# Paired mutations in an antibody Fv directed at ribosomal protein uL23

The site on large ribosomal subunit protein uL23 posed a problem of mixed chemistry. A binder had to cover nonpolar helical and aromatic surfaces while satisfying the charges and exposed backbone beside them.

Target sequence: MEIIIKPVLTEKMTALTDKQRKVAFIVAKEANKIEIKKAVEAMYGVNVLAVNTQRYQGTAKSRYTKAGVISGRTNSFKKAIVTLAEGDSIDFFSNI

Starting Fv: VH: EVQLVESGGGLVQPGGSLRLSCAASGFTLSDYIMHWVRQAPGKGLEWVAYILADVGSKSYADSVKGRFTISADTSKNTAYLQMNSLRAEDTAVYYCARQSIEPGMANVLDYWGQGTLVTVSS VL: DIQMTQSPSSLSASVGDRVTITCRASQSIFILLAWYQQKPGKAPKLLIYSASNLQSGVPSRFSGSRSGTDFTLTISSLQPEDFATYYCQQTLTARPTFGQGTKVEIK

This is the structural model for those sequences.
């Protein structure tokens, strides 16, 4: 199972990274906080103090057809916000 | 000194199997994400799979999913690629590579082995 | 998946020439790009990470730059040992994606 899929790099998340040492990732739906912490640490060379997760169920969609109602959902995903140790950072935007 | 040594390549018929080994020295393999990357003769680099042994995290390229299995034996500091149902298009030099844990080098492959040749031919 | 397109596929140049190789990402990858050098019969070797940072031991004639999704590897004065194929790799995601390579040949 791939645990860390990609970083979330929106204006909101960029602000959290700059001010609160928090970085967001899209992660596997089955991944737990311990696995996420270890994977982020191995991938980015940082120390992770905390992981907060939010599961997104996807958007329910319904269509009306002659045969009846077809119901479904858009893709679900899990988002993790990791809090980095003091002095650690992950830099997506600038050169050293 | 960081070293990666691949072995287990050879000639195999289509539908056959091989197991490649990547013996690591100079670092603890389970602390790093380890990759297999292949290169068909005269062609570019193609990522195959990775493992983070500490948590059992694995990922595969679509072209090999269901046929190849990446694994590690941390007591031997060695990663493996079990290749089943081999096809002619799997003919390549197979490299193992280590992902860096240095700040600013996320997802960068900082050390590579010298590769092992797999030839799939009738 | 993020596609990386290199150009040119090959080039010929003389010792002392300035050589420029381009890599374009199919979407924004920010500064997260690596360059590798591969000599015939050898494994790839990391040259540049984060678009412009030289790996330890890489000669200063190598440099990297970024403009949006376009990335450039420059060799300011080509040397005989720079005959190689060069690959870019996006480093935004854990699943690497490589460009198809640029072969540099000496005239």
């Amino acid at each position: 199972m791939e645990i860390i899929i990609k970083p979330v790099l929106t204006e909101k998340m960029t602000a959290l990274t700059d001010k609160q040492r928090k970085v967001a990732f899209i992660v596997a739906k089955e991944a737990n906080k311990i696995e996420i912490k270890k994977a982020v640490e191995a991938m980015y060379g940082v120390n992770v103090l905390a992981v907060n997760t939010q599961r997104y169920q996807g958007t329910a969609k319904s269509r009306y057809t002659k045969a009846g109602v077809i119901s479904g959902r858009t893709n679900s995903f899990k988002k993790a916000i990791v809090t980095l140790a003091e002095g650690d950072s992950i830099d997506f935007f600038s050169n050293i | 000194e960081v070293q990666l040594v691949e072995s287990g390549g050879g000639l195999v018929q289509p539908g056959g199997s091989l197991r490649l080994s990547c013996a690591a020295s100079g670092f603890t393999l389970s602390d790093y994400i380890m990759h297999w990357v292949r290169q068909a003769p005269g062609k570019g680099l193609e990522w195959v799979a990775y493992i983070l042994a500490d948590v059992g995290s694995k990922s595969y390229a679509d072209s090999v999913k269901g046929r190849f299995t990446i694994s590690a034996d941390t007591s031997k500091n060695t990663a493996y690629l079990q290749m089943n149902s081999l096809r002619a298009e799997d003919t390549a030099v197979y490299y193992c590579a280590r992902q860096s844990i240095e700040p600013g080098m996320a997802n960068v492959l900082d050390y590579w082995g010298q590769g092992t040749l797999v030839t799939v031919s009738s | 998946d993020i596609q990386m397109t290199q150009s040119p596929s090959s080039l010929s140049a003389s010792v002392g020439d300035r050589v420029t190789i381009t890599c374009r990402a199919s979407q924004s990858i920010f500064i997260l790009l690596a360059w590798y050098q591969q000599k015939p019969g050898k494994a790839p070797k990391l040259l540049i990470y984060s678009a412009s940072n030289l790996q330890s031991g890489v000669p200063s004639r190598f440099s990297g730059s970024r403009s949006g999704t376009d990335f450039t590897l420059t060799i300011s004065s080509l040397q005989p040992e720079d005959f190689a194929t060069y690959y870019c790799q996006q480093t935004l995601t854990a699943r690497p994606t490589f460009g198809q390579g640029t072969k540099v040949e000496i005239k």

All structures and binding outcomes described here were computed, not measured. Numbering runs sequentially along each chain, and residues not labelled heavy or light belong to the target.

Initially, the heavy chain lay along the target's N-terminus and the helix spanning Glu35 to Tyr44, while the light chain reached Pro7, Leu9 and the loop around Phe92. Each mutant was built on and compared with the baseline, the best design up to that point.

## 1. Heavy Asp31Trp and heavy Tyr50Leu

Heavy Asp31 had grazed Ala42, and heavy Tyr50 had brushed Glu2, Ile3 and Ile4. These mutations sharply lowered predicted affinity and were discarded. No reliable binding geometry emerged, and such slight original contacts did not explain the loss.

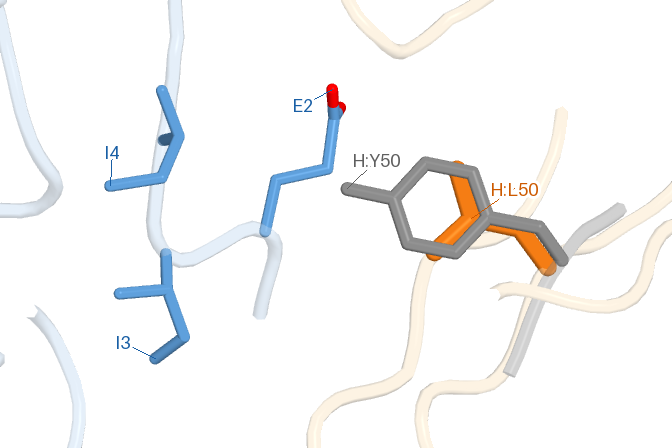
Heavy Tyr50Leu beside Glu2, Ile3 and Ile4, with the old side chain gray, the new one orange and target residues blue. These views use one predicted model apiece and draw its polar contacts as dashes; the discussion ignores those that don't recur across predictions.

## 2. Heavy Ser57Thr and light Arg95Ile

Heavy Ser57 had hydrogen-bonded to the Met1 backbone and rested against Ile3, while light Arg95 had formed a salt bridge with Glu2. The mutant complex was predicted to bind far less tightly than the baseline, and its arrangement was uncertain. Isoleucine could not pair with a carboxylate, and threonine's extra methyl may have crowded the N-terminus.

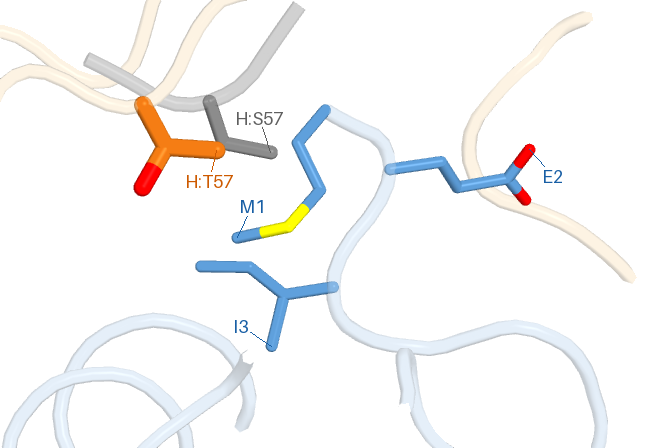
Heavy Ser57Thr beside Met1, Glu2 and Ile3.

## 3. Heavy Ser59His and light Ile31Gln

Heavy Ser59 had hydrogen-bonded to Glu2, and light Ile31 had lain against Phe92, Phe93 and Ser94. Relative to the baseline, computed affinity was greatly lowered, with no dependable placement of the Fv. A polar amide may have suited the aromatic patch poorly, or histidine may have been too large beside Glu2.

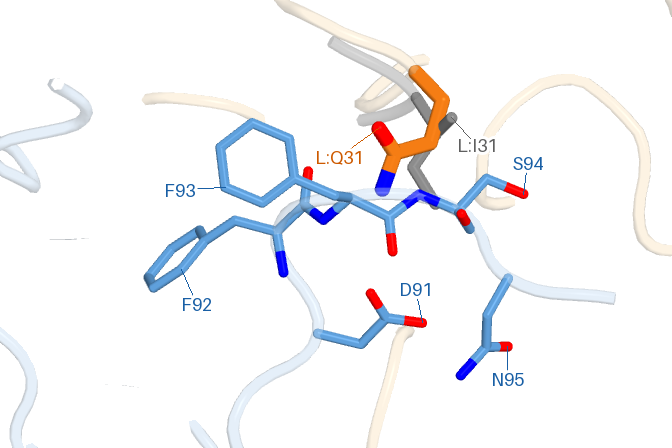
Light Ile31Gln beside the target loop from Asp91 to Asn95.

## 4. Heavy Leu52Phe and heavy Ser57Lys

Heavy Leu52 had covered Ala39 and Ala42 on the helix, and heavy Ser57 had bonded to the Met1 backbone. Together the mutations made predicted binding much weaker, leaving no trustworthy model of the complex. Lysine was probably too long to reproduce serine's close hydrogen bond, although this pair could not separate the two effects.

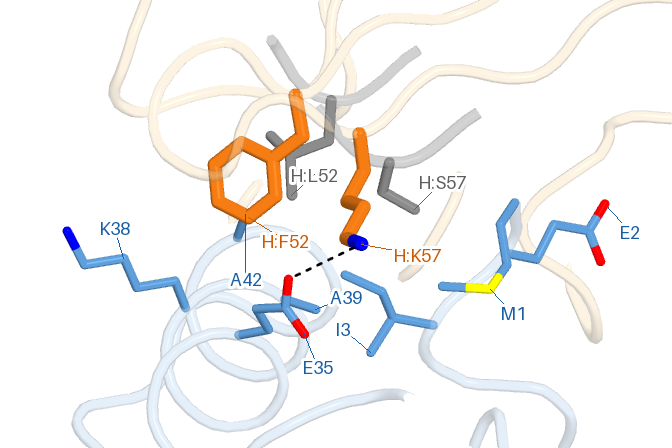
Heavy Leu52Phe and Ser57Lys near Met1, Ile3, Lys38, Ala39 and Ala42.

## 5. Heavy Leu52Glu and heavy Lys58Met

Heavy Leu52 had contacted the two helical alanines, while heavy Lys58 had made main-chain hydrogen bonds with Met1 and Glu2. The pair cut expected affinity steeply, and the docking was unresolved. Methionine could in principle have kept those bonds, so burying a carboxylate against the alanines seemed the likelier cause.

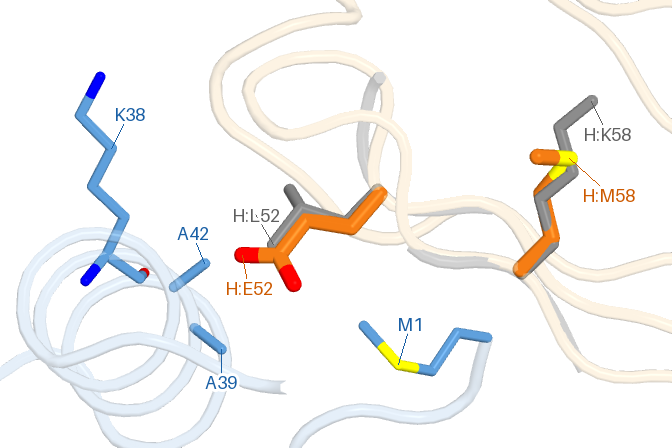
Heavy Leu52Glu and Lys58Met, laid onto the baseline pose, near Met1, Lys38, Ala39 and Ala42.

## 6. Heavy Gly56Asp and heavy Ile101Gly

Heavy Gly56 had made no persistent contact, and heavy Ile101, in CDR-H3, had leaned on Ala42. The mutant complex was predicted to bind more tightly and became the baseline. The aspartate only grazed Met1, and the glycine lightly met Ala42 and Gly45. These contacts did not explain the gain, though removing a branched side chain may have let the loop settle against the helix.

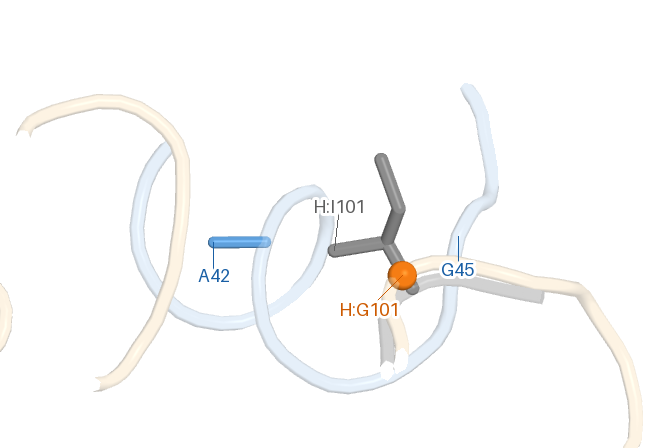
Heavy Ile101Gly beside Ala42 and Gly45.

## 7. Heavy Asp56Val and heavy Asn107Asp

Heavy Asp56 had just reached Met1, and heavy Asn107 had skimmed Met43 and Tyr44. Against the new baseline, modelled affinity was greatly lowered, and no convincing complex formed. A charge beside those nonpolar residues may have been costly, or valine may have strained a turn that accepted glycine and aspartate.

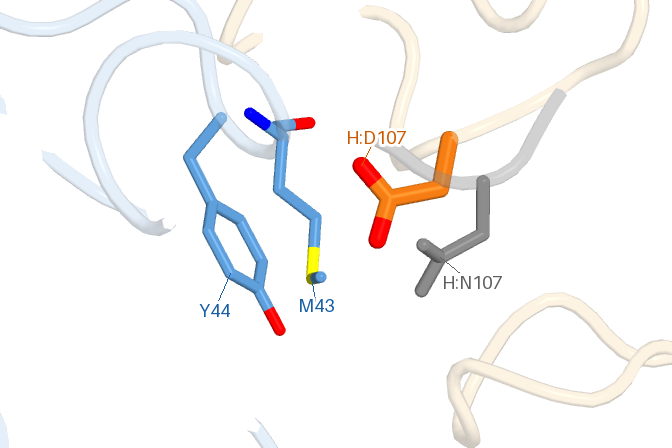
Heavy Asn107Asp, laid onto the baseline pose, beside Met43 and Tyr44.

## 8. Heavy Val55Ile and heavy Ala106Lys

Heavy Val55 had nestled among Ile3, Glu35 and Lys38, and heavy Ala106 had sat against Tyr44. The mutations made computed binding far weaker, and the Fv could not be placed with confidence. Both enlarged a side chain already touching the target, one adding charge as well, so crowding was plausible at either position.

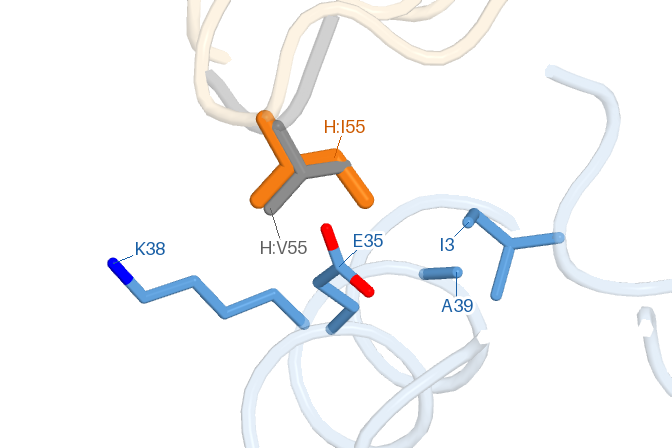
Heavy Val55Ile among Ile3, Glu35, Lys38 and Ala39.

## 9. Light Leu32Ile and light Ala94Val

Light Leu32 had contacted Phe92, and light Ala94 had contacted Met43. These conservative mutations lowered predicted affinity and were not kept. Both new residues retained the same partners, so the contacts offered no explanation. Branching at the β-carbon may have fitted less comfortably in one or both loops.

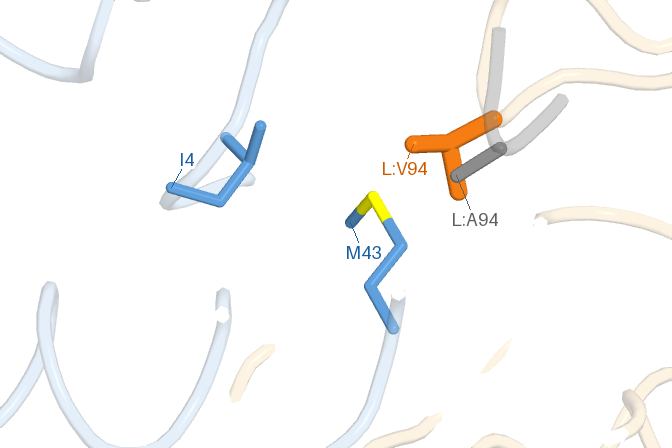
Light Ala94Val beside Ile4 and Met43.

## 10. Heavy Ser57Leu and light Ile31Thr

Heavy Ser57 had by now bonded to the backbones of both Met1 and Ile3, and light Ile31 had still covered Phe92, Phe93 and Ser94. The mutant complex was expected to bind far less tightly than the baseline and had no well-defined orientation. Leucine lacked a hydroxyl, and threonine offered the phenylalanines less nonpolar surface, so either could have been responsible.

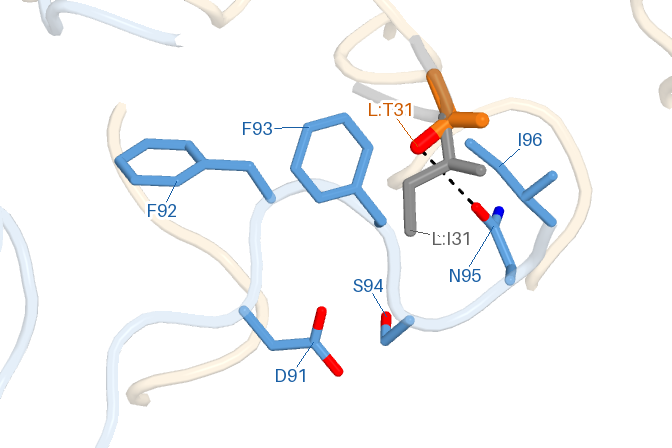
Light Ile31Thr beside the target segment from Asp91 to Ile96.

## 11. Heavy Asp31Asn and heavy Leu52Phe

Heavy Asp31 had lain at the edge of Ala42, and heavy Leu52 over Ala39 and Ala42. Relative to the baseline, predicted affinity was raised, and both mutations were carried forward. The asparagine remained peripheral, while the phenylalanine added Lys38 to the two alanine contacts. Broader coverage of the helix or removal of a charge could have helped. Phenylalanine's acceptance here pointed toward heavy Ser57Lys as the problem in mutant 4, although the backgrounds differed.

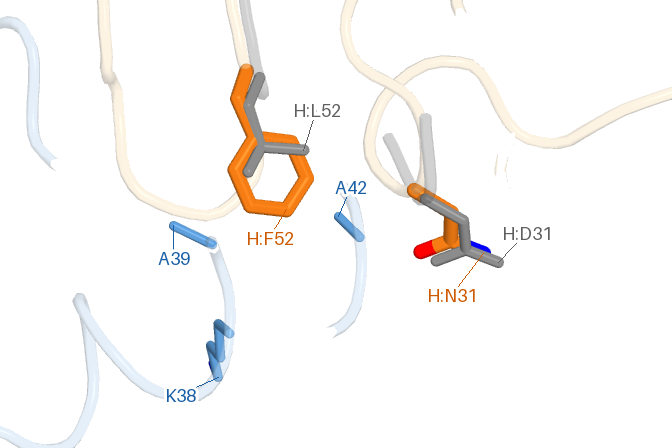
Heavy Leu52Phe and Asp31Asn beside Lys38, Ala39 and Ala42.

## 12. Heavy Ser57Asp and light Arg95Lys

Heavy Ser57 had held the Met1 and Ile3 backbones, and light Arg95 had paired with Glu2. The mutations made modelled binding much weaker, with no credible geometry. Aspartate would have brought a like charge near Glu2 and could not donate serine's hydrogen bond. Lysine preserved the positive charge but lacked arginine's reach and forked bonding group.

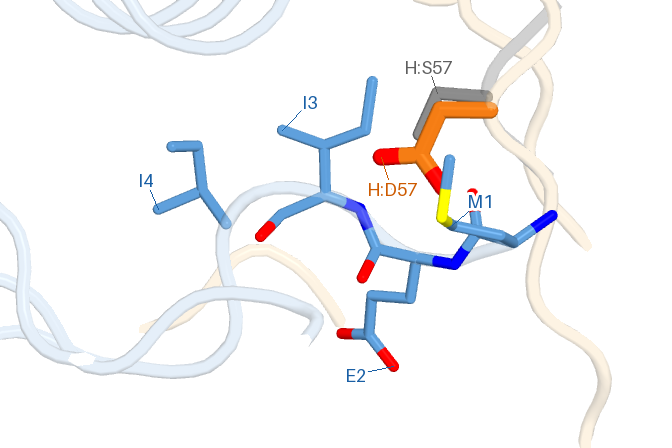
Heavy Ser57Asp, laid onto the baseline pose, beside Met1, Glu2, Ile3 and Ile4.

## 13. Light Phe30Leu and light Leu32Phe

Light Phe30 had touched Leu9 and Phe93, and light Leu32 had touched Phe92. The exchange left predicted affinity about unchanged, and the baseline was retained. The leucine kept only Leu9, the phenylalanine met Phe92, and light Ile31 lost its contact with Phe93. This patch apparently tolerated different hydrophobic shapes, unless opposing effects cancelled.

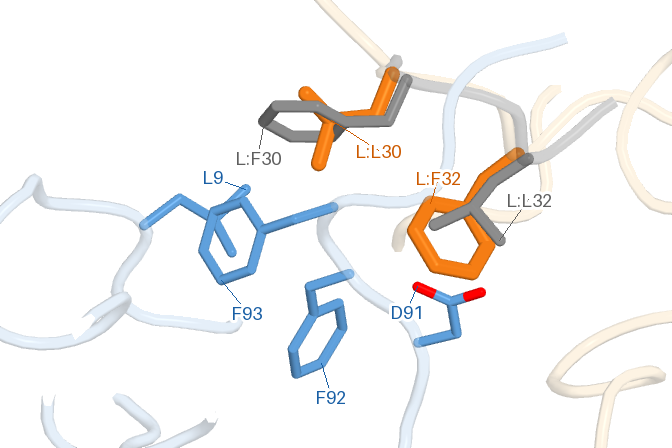
Light Phe30Leu and Leu32Phe beside Leu9, Asp91, Phe92 and Phe93.

## 14. Heavy Gln99Val and light Thr93Ile

Heavy Gln99 had brushed Met43, and light Thr93 had lacked a stable partner. The mutant complex was predicted to bind more tightly and replaced the baseline. The valine grazed Ala42 and Met43, and the isoleucine lay against Lys6, presumably along its aliphatic stem.

Elsewhere, heavy Ile33 gained Ala42, heavy Asp54 closed against Lys38, and heavy Asn107 formed a main-chain hydrogen bond with Met43, while heavy Pro103 left Gly45. Added nonpolar contact and a closer seating on the helix probably contributed, but neither mutation was tested alone.

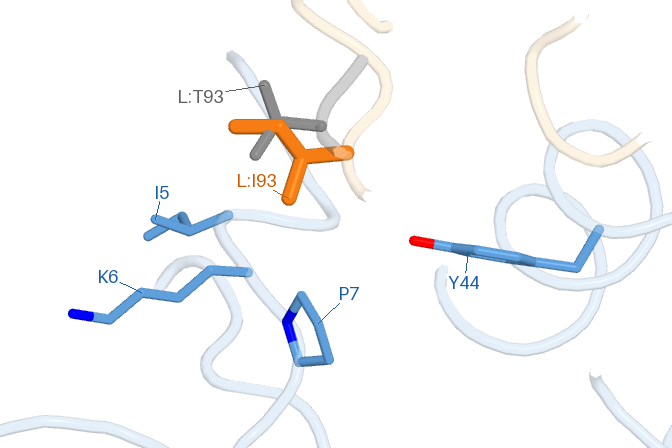
Light Thr93Ile beside Ile5, Lys6, Pro7 and Tyr44.

## 15. Heavy Ser57Lys and heavy Asn107Trp

Heavy Ser57 had anchored the target's N-terminal backbone, and heavy Asn107 had made the new bond to Met43. Relative to the baseline, expected affinity was drastically lowered, and the binding mode was indeterminate. Lysine again removed the small hydroxyl side chain, and tryptophan's bulk may have pushed CDR-H3 off the helix.

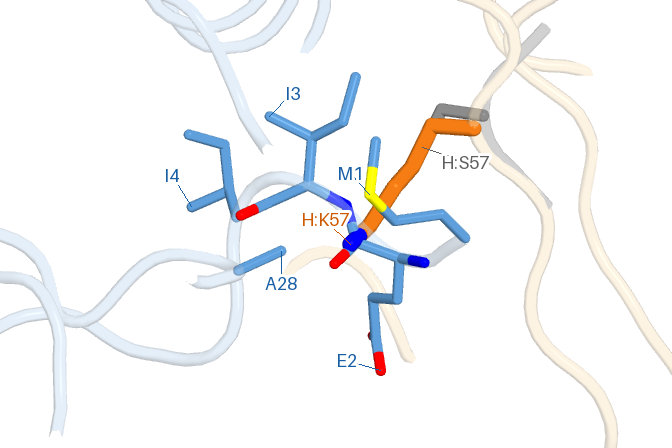
Heavy Ser57Lys, laid onto the baseline pose, near Met1, Glu2, Ile3, Ile4 and Ala28.

## 16. Heavy Gly101Thr and light Ser28Met

Heavy Gly101 had lightly met Ala42 and Gly45, while light Ser28 had no lasting contact. The mutations made predicted binding weaker and were dropped. The threonine pressed on Ala42, as the original isoleucine had, and the methionine found no partner. With mutant 6, this suggested that a β-branched side chain at heavy position 101 hindered the fit despite adding contact.

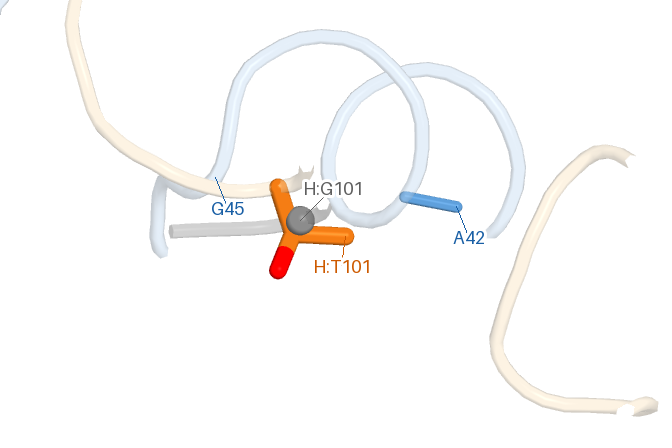
Heavy Gly101Thr beside Ala42 and Gly45.

## 17. Heavy Phe52Leu and heavy Ala106Pro

Heavy Phe52 had spanned Lys38, Ala39 and Ala42, and heavy Ala106 had rested on Tyr44. The pair kept computed affinity roughly unchanged and was not adopted. The leucine gave up Lys38, the proline maintained the Tyr44 contact, and heavy Pro103 regained Gly45. Either the proline compensated for the smaller residue, or phenylalanine had contributed little to the gain in mutant 11.

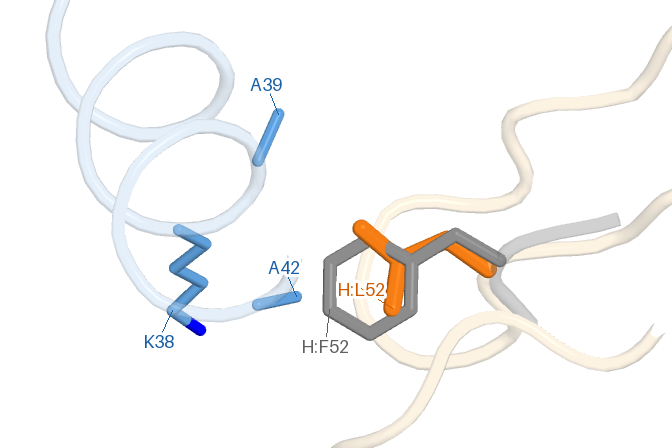
Heavy Phe52Leu beside Lys38, Ala39 and Ala42.

## Final design and site preferences

Mutant 14 was the best design overall, carrying heavy Asp31Asn, Leu52Phe, Gly56Asp, Gln99Val and Ile101Gly, together with light Thr93Ile. It was predicted to bind far better than the starting Fv, with moderate confidence in the modelled interface.

Final Fv: VH: EVQLVESGGGLVQPGGSLRLSCAASGFTLSNYIMHWVRQAPGKGLEWVAYIFADVDSKSYADSVKGRFTISADTSKNTAYLQMNSLRAEDTAVYYCARVSGEPGMANVLDYWGQGTLVTVSS VL: DIQMTQSPSSLSASVGDRVTITCRASQSIFILLAWYQQKPGKAPKLLIYSASNLQSGVPSRFSGSRSGTDFTLTISSLQPEDFATYYCQQTLIARPTFGQGTKVEIK

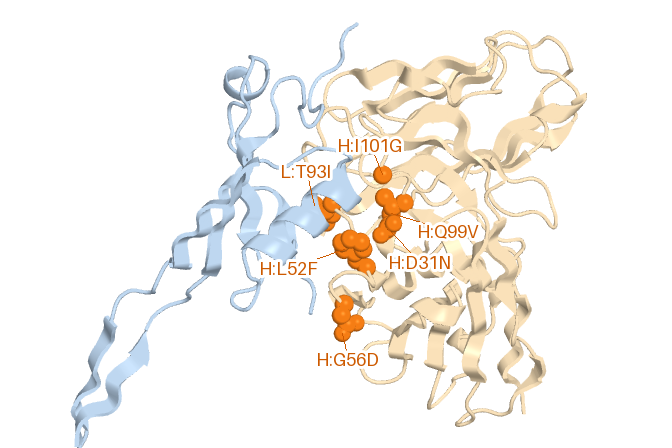
The final complex, with the target pale blue, the binder pale orange and side chains that differ from the start as orange spheres.

Because mutations came in pairs, preferences at single positions remained inferences. At the target's N-terminus, the predictions favored small polar heavy Ser57 and Ser59, main-chain bonding from heavy Lys58, and light Arg95 opposite Glu2. Every mutant that replaced heavy Ser57 fared much worse.

Along the helix, they favored nonpolar cover from heavy Ile33, Val55 and phenylalanine or leucine at heavy position 52, with heavy Asp54 pairing with Lys38. CDR-H3 did best with heavy Val99, Gly101, a compact residue at 106 and Asn107. The light chain was best served by hydrophobic residues at positions 30 to 32 against the Phe92 loop, with light Leu92 on Pro7, light Ile93 on Lys6 and light Ala94 on Met43.

The predictions argued against new charges on the helix's nonpolar face, polar replacements for light Ile31, added bulk at close contacts, and any disturbance of the hydrogen bonds and salt bridge holding the target's N-terminus.